# Side-chain replacements in a nanobody against ribosomal protein uS10c

The target was uS10c, a protein of the small ribosomal subunit from the red algal family Cyanidiaceae.

Target sequence: MKIRLKFYSYSAQLVQSSLDQMAQIASQTAQVSKVCLPTKRKIFCVLRSPHVNKDSREHFEIRIHRRLLELKNASAATIDALMKVDLAYGVEVEIQQA

Starting nanobody: QVQLQESGGGLVQAGGSLRLSCAASGRTEFIKAMGWFRQAPGKEREFVAAIKWYEGTTKYVDSVKGRFTISRDNSKNTVYLEMNSLKPEDTAVYYCGAIELGSSYWDDEASYKYWGQGTQVTVSS

A model of the two together, with the target as the first chain:
Amino acid sequence: MKIRLKFYSYSAQLVQSSLDQMAQIASQTAQVSKVCLPTKRKIFCVLRSPHVNKDSREHFEIRIHRRLLELKNASAATIDALMKVDLAYGVEVEIQQA
Amino acid sequence: QVQLQESGGGLVQAGGSLRLSCAASGRTEFIKAMGWFRQAPGKEREFVAAIKWYEGTTKYVDSVKGRFTISRDNSKNTVYLEMNSLKPEDTAVYYCGAIELGSSYWDDEASYKYWGQGTQVTVSS
Repeated sequence: MKIRLKFYSYSAQLVQSSLDQMAQIASQTAQVSKVCLPTKRKIFCVLRSPHVNKDSREHFEIRIHRRLLELKNASAATIDALMKVDLAYGVEVEIQQA
Repeated sequence: QVQLQESGGGLVQAGGSLRLSCAASGRTEFIKAMGWFRQAPGKEREFVAAIKWYEGTTKYVDSVKGRFTISRDNSKNTVYLEMNSLKPEDTAVYYCGAIELGSSYWDDEASYKYWGQGTQVTVSS
């Protein structure tokens, strides 16, 4: 069974530690591969309150760090162990099952 | 790709009881917890109760402890909220949510990946 877990966070440190934690747990019963995905950049243009001059606009960049954990030969025991893991606040996981 | 359907809402007199149901369908094998939140008019959505799917551990907001009971039926992928001794302050739209693998803060709405459309509970005095 092949499972892909995509991790997202605004913190590179949190996303990396979450990836490493789940990889360590999954490696006991499955083959794991870690992949660093390109960082997404989202730019916002907002007025700085209470500014009223032409320099009141600010550009804010939000970086979304992404990692991929691919599990090969995942078993029911692998899934069971992963379901008990509590990740840090601010880390999102997307599950892909092949 | 989990769909949640709430049911069981309605109008009830103060002191009465109501049982909400939330049925999960789709890819349910990665659900680790389910919970109930509520939103009164003009207020933010607030946590009510949650249950860990396999462990059965529960958590409640203090204002409902002793009155509300959350339970599950894994064979039907359904979570129940039994509400007793209802007060007018309990009037709200009740939302069912589900946490998928990885997320950890079951009393925080940000941890919930899937939501139902809500069911209205109205408690009259």

The site lay mainly near the target's C-terminus, where a helix bearing I79 and M83 ran into a loop from V85 to Y89, followed by a strand bearing V93, I95 and Q97. Both chains are numbered sequentially, without an antibody numbering scheme.

Every structure and binding effect described here was computed, not measured. Each mutant was built from and compared with the reference, meaning the best design so far, initially the starting nanobody.

## K32N and Y105E

With K32N and Y105E, predicted binding came out weaker than for the reference. The binder's K32, in CDR1, had packed against target M83, hydrogen-bonded to the V85 backbone and formed a salt bridge with D86. Y105, in CDR3, had rested on target Y89. Asparagine lacks lysine's reach and charge, and glutamate has no ring, so either could have hurt. The mutant could not be placed reliably and was dropped.

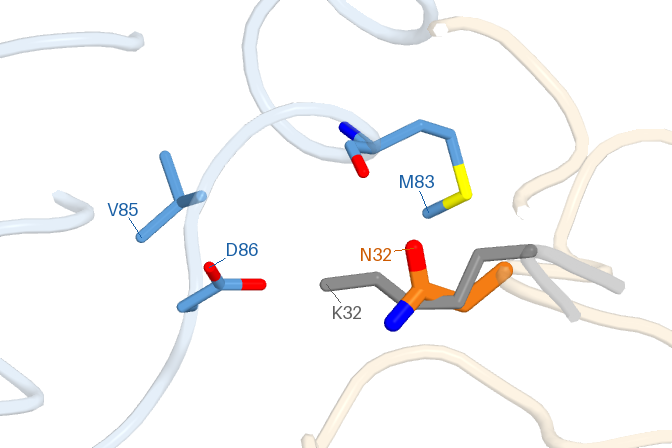
K32N beside target M83, V85 and D86, with the old side chain gray, the new one orange and the target's residues blue. Throughout, dashed lines are the polar contacts of just the one model drawn; the description keeps to bonds found in a majority of the models.

## F30L, K32L, S104Y and D108F

When F30L, K32L, S104Y and D108F were modeled, the complex was destabilized. In CDR1, F30 had lain against target I79, I95 and Q97. In CDR3, S104 had touched target D86, and D108 had hydrogen-bonded to Y89. Leucine could not reproduce K32's salt bridge, nor phenylalanine D108's hydrogen bond, but the new pose was too uncertain to assign blame.

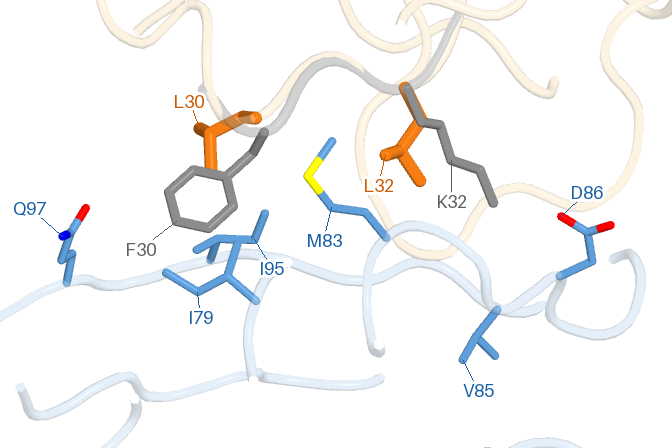
K32L and F30L, laid onto the earlier design's pose, near target I79, M83, D86 and I95.

## I31L, K32Y, T57I and S104Y

The computed outcome of I31L, K32Y, T57I and S104Y was negative for binding. The binder's I31 had only grazed target M83, and T57 in CDR2 had no lasting contact. The likelier trouble was that bulky, neutral tyrosines replaced both K32 and S104 beside the target's acidic D86, although no dependable pose emerged to confirm this.

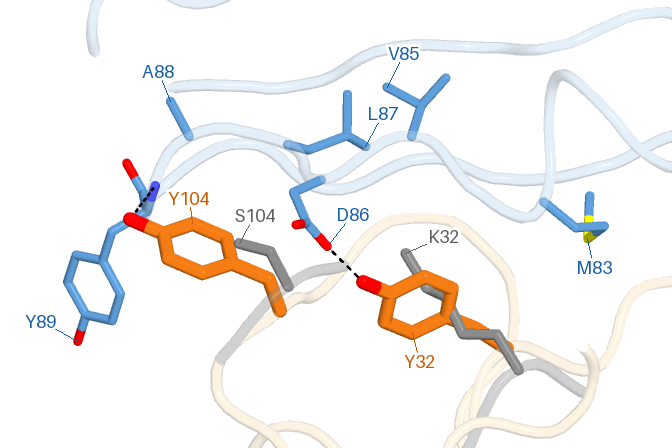
S104Y and K32Y near target M83 and the loop from V85 to Y89.

## R27F, I31M, G102V and K113Y

After R27F, I31M, G102V and K113Y, predicted binding deteriorated. Binder R27, G102 and K113 had hydrogen-bonded to the target backbone at I95, L87 and V93, respectively, while I31 was peripheral. Phenylalanine lacks arginine's donors, and branched valine may have crowded the backbone pairing at 102. The new contacts could not be established.

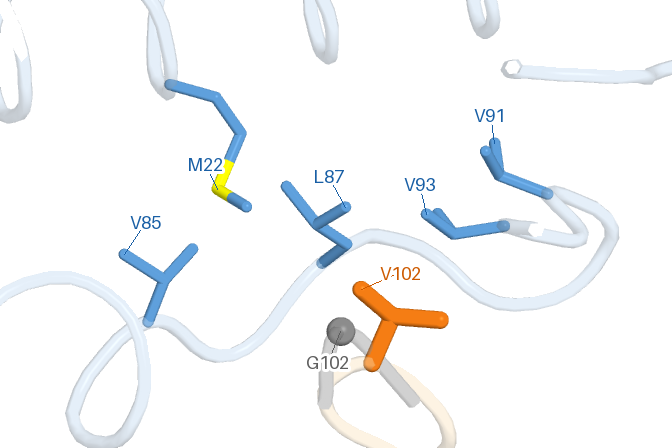
G102V near target M22, V85, L87, V91 and V93.

## F30M and Y54N

With F30M and Y54N, binding was predicted to fall below the reference. Both replacements removed a ring: F30's from target I79, I95 and Q97, and Y54's, in CDR2, from target M83. Lost nonpolar packing was a plausible cause, though the modeled placement was unreliable.

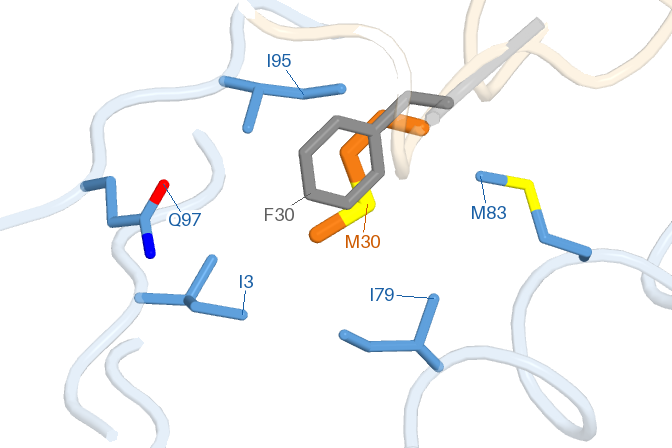
F30M among target I3, I79, M83, I95 and Q97.

## E29F

Modeling E29F destabilized the complex. This CDR1 glutamate had merely brushed target M83 and Q97, and the mutant had no trustworthy pose, so the contacts did not explain the loss. The starting nanobody remained the reference.

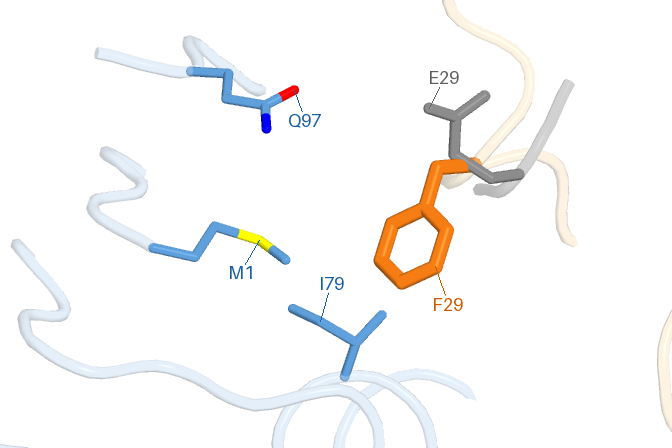
E29F near target M1, I79 and Q97.

## Y54R

For Y54R, the computed outcome was positive for binding. Tyrosine had packed only on target M83, whereas arginine lay along D80, M83 and K84 and formed a salt bridge with D80. Its long stem apparently preserved the packing while its charged tip reached an acid on the helix. Binder F30 also gained contact with M83, while L101 lost target L82. This mutant became the reference.

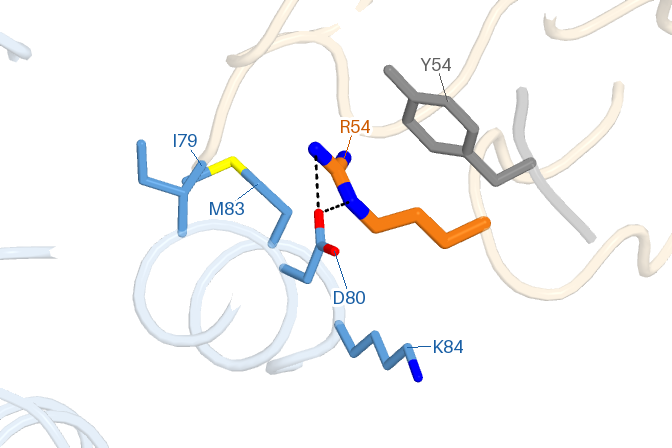
Y54R beside target I79, D80, M83 and K84.

## R54H

Relative to the new reference, R54H worsened predicted binding. Histidine kept contact with target K84 but lost M83 and the D80 salt bridge, probably because it is shorter and mostly uncharged. New packing between binder L101 and target L5 did not compensate, and R54 stayed.

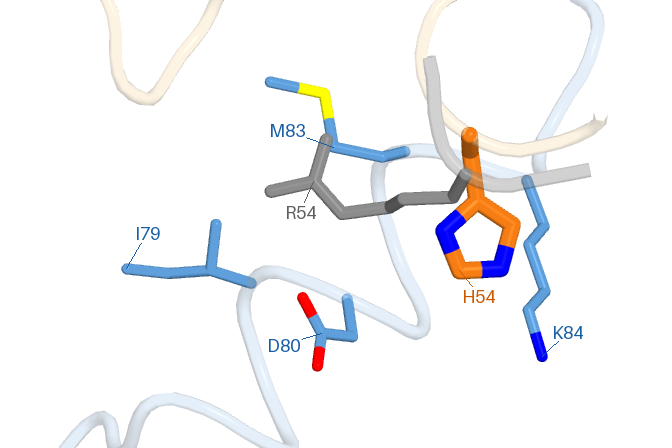
R54H beside target I79, D80, M83 and K84.

## F30P and G102N

With F30P and G102N, predicted binding came out far weaker. In this reference, binder F30 spanned target I3, I79, M83, I95 and Q97, while G102 lightly touched L87, V91 and V93. Proline would cover less surface and constrain CDR1, and asparagine would add polar bulk beside nonpolar residues. No credible pose was obtained to distinguish these explanations.

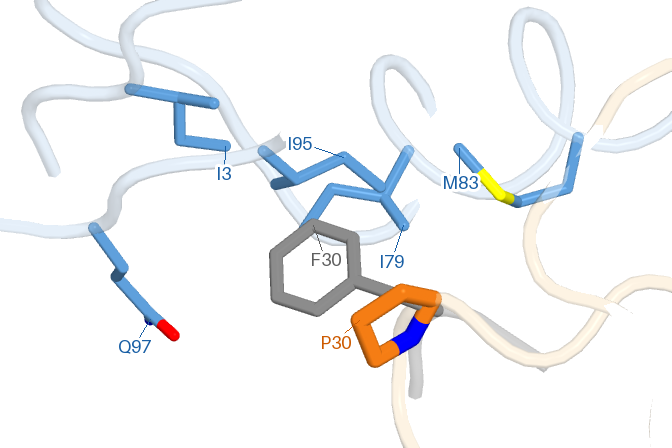
F30P, laid onto the earlier design's pose, among target I3, I79, M83, I95 and Q97.

## R27K, K32R, R54W and Y105F

When R27K, K32R, R54W and Y105F were modeled, the complex was greatly destabilized. Tryptophan could not maintain R54's salt bridge to target D80. The other replacements were conservative but changed the groups meeting the target's I95 backbone, V85 and D86, and Y89, respectively. With the pose uncertain, none could be singled out.

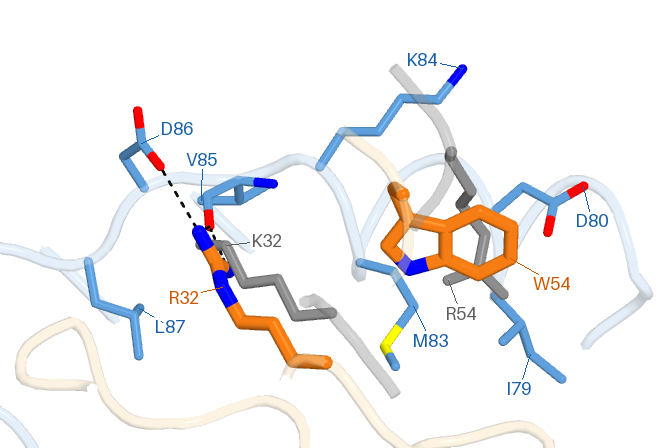
K32R and R54W near target D80, M83, K84, V85 and D86.

## F30M

The computed outcome of F30M alone was strongly negative for binding. Methionine is hydrophobic, but its flexible chain probably could not replace a broad, rigid ring across target I3, I79, M83, I95 and Q97. Although its own contacts remained unresolved, the result suggested that F30 replacements had contributed to the earlier losses.

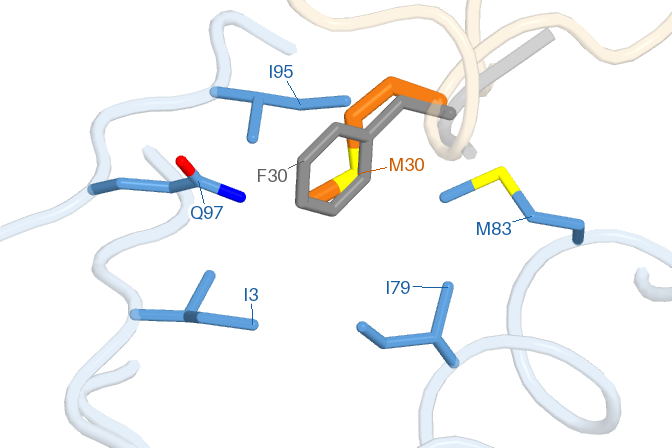
F30M on its own near target I3, I79, M83, I95 and Q97.

## K52R, S103P, S104R and Y105S

Following K52R, S103P, S104R and Y105S, predicted binding improved. In CDR2, R52 kept lysine's salt bridge to target D86 and added a hydrogen bond to the K84 backbone. In CDR3, R104 exchanged serine's hydrogen bond to D86 for a salt bridge. P103 packed on target Y89, which S103 had only grazed, while S105 largely gave up that contact.

Binder L101 also gained packing on target I95, and G102 regained its backbone bond with L87. Better charge pairing and a stiffer loop may both have helped, but no single replacement could be credited. All four entered the reference.

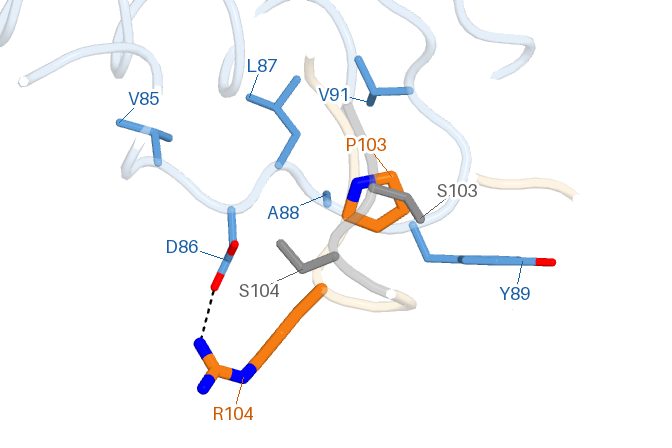
S104R and S103P beside target D86, L87, Y89 and V91.

## K32G

With K32G, predicted binding came out far weaker than for the reference. Glycine removed the side chain that had bonded to the target's V85 backbone and D86, and the mutant could not be positioned with confidence. R52 and R104 apparently could not stand in for this lysine, consistent with the losses in every earlier mutant that replaced it.

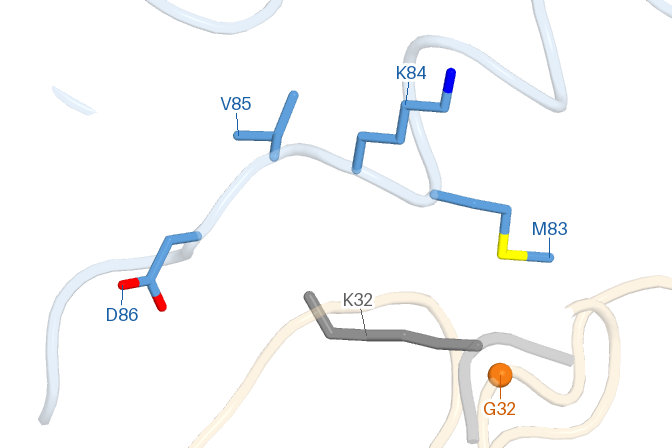
K32G beside target M83, K84, V85 and D86.

## L101V and G102S

Modeling L101V and G102S destabilized the complex. In CDR3, the shorter valine retained target M83, V93 and I95 but no longer reached M22, and serine lost glycine's backbone bond with L87. The loop seemed to shift: binder P103 moved from target Y89 to L87 and V91, and R104 lost packing on D86 while gaining a salt bridge with E92. R27 also lost its bond to target I95. The pair was discarded.

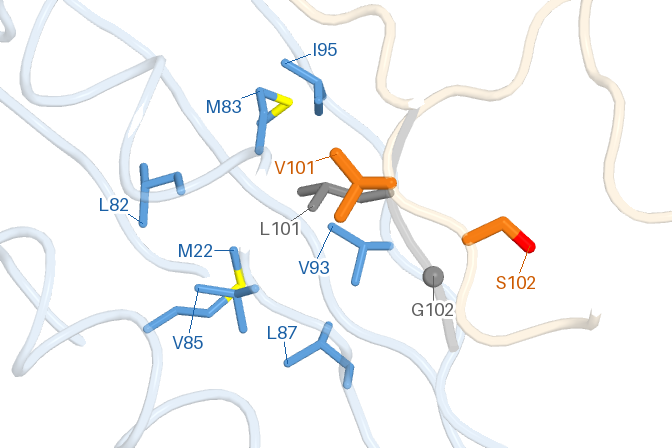
L101V and G102S near target M22, M83, L87, V93 and I95.

## E55Q

For E55Q, the computed outcome was negative for binding. Both side chains at this CDR2 position packed on target K84, while binder E100 lost contact with target I95. Neutralizing the glutamate may have weakened its attraction to the lysine, although no salt bridge had been seen.

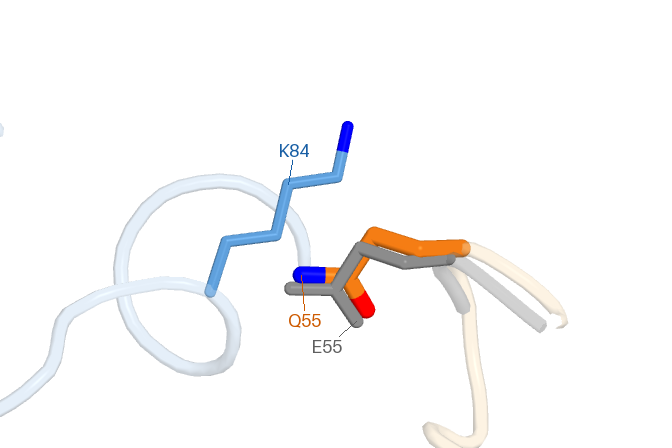
E55Q beside target K84.

## W53L and T57E

With W53L and T57E, predicted binding improved. Neither CDR2 position made steady contact with the target before or after, so the contacts offered no explanation. An indirect effect on loop shape or charge was possible. Both replacements were carried forward.

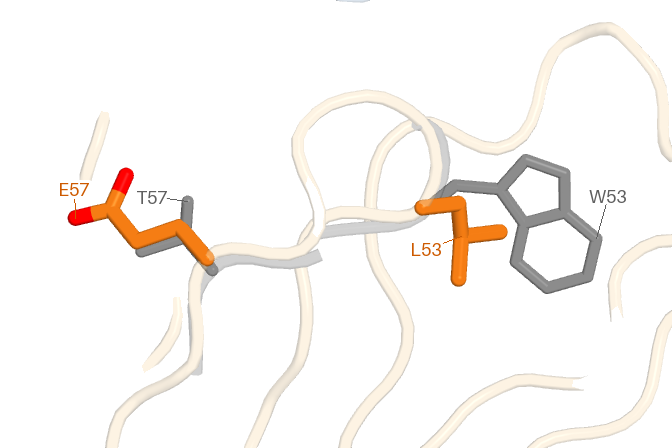
W53L and T57E, with no target residue close enough to be drawn.

## R104Q

With R104Q, predicted binding came out weaker than for the reference. Glutamine still packed on target D86 but could not form the salt bridge. Binder L101 gained target L87 but lost I95, and the hydrogen bonds from R52 to K84 and G102 to L87 disappeared. The charge at 104 thus seemed to steady neighboring contacts, and arginine was retained.

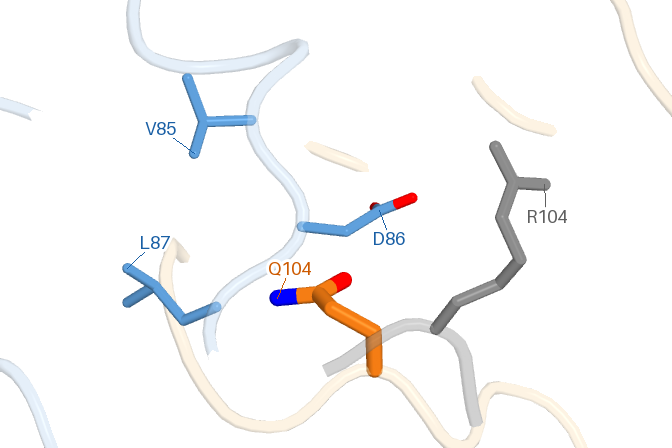
R104Q beside target V85, D86 and L87.

## The resulting nanobody

The best design carried K52R, W53L, Y54R, T57E, S103P, S104R and Y105S. It was predicted to bind far better than the starting nanobody, with moderate confidence in the modeled interface.

Final sequence: QVQLQESGGGLVQAGGSLRLSCAASGRTEFIKAMGWFRQAPGKEREFVAAIRLREGETKYVDSVKGRFTISRDNSKNTVYLEMNSLKPEDTAVYYCGAIELGPRSWDDEASYKYWGQGTQVTVSS

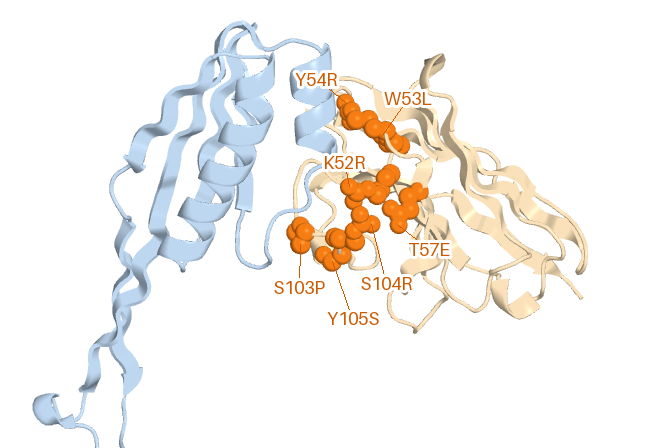
The whole final complex, with the target pale blue, the binder pale orange and side chains that differ from the start as orange spheres.

## What this target wants from a binder

The predictions favored a hydrophobic core bordered by long, positive side chains. Binder F30 supplied an aromatic ring across target I3, I79, M83, I95 and Q97, while L101 reached M22, M83, V93 and I95. At the border, K32, R52 and R104 converged on target D86, and R54 paired with D80.

The preferred design also kept glutamate at 55 beside target K84, R27 bonded to the I95 backbone, and glycine at 102 paired with the L87 backbone. P103 and S105 lay against target Y89 in the final model, so a ring at 105 appeared dispensable in that setting.

The predictions argued most clearly against replacing F30, even with methionine, removing K32's side chain, or neutralizing positions 54, 55 and 104. Phenylalanine at 29 was also disfavored. Shortening L101 or enlarging G102 looked risky, although those replacements were tested only in combinations.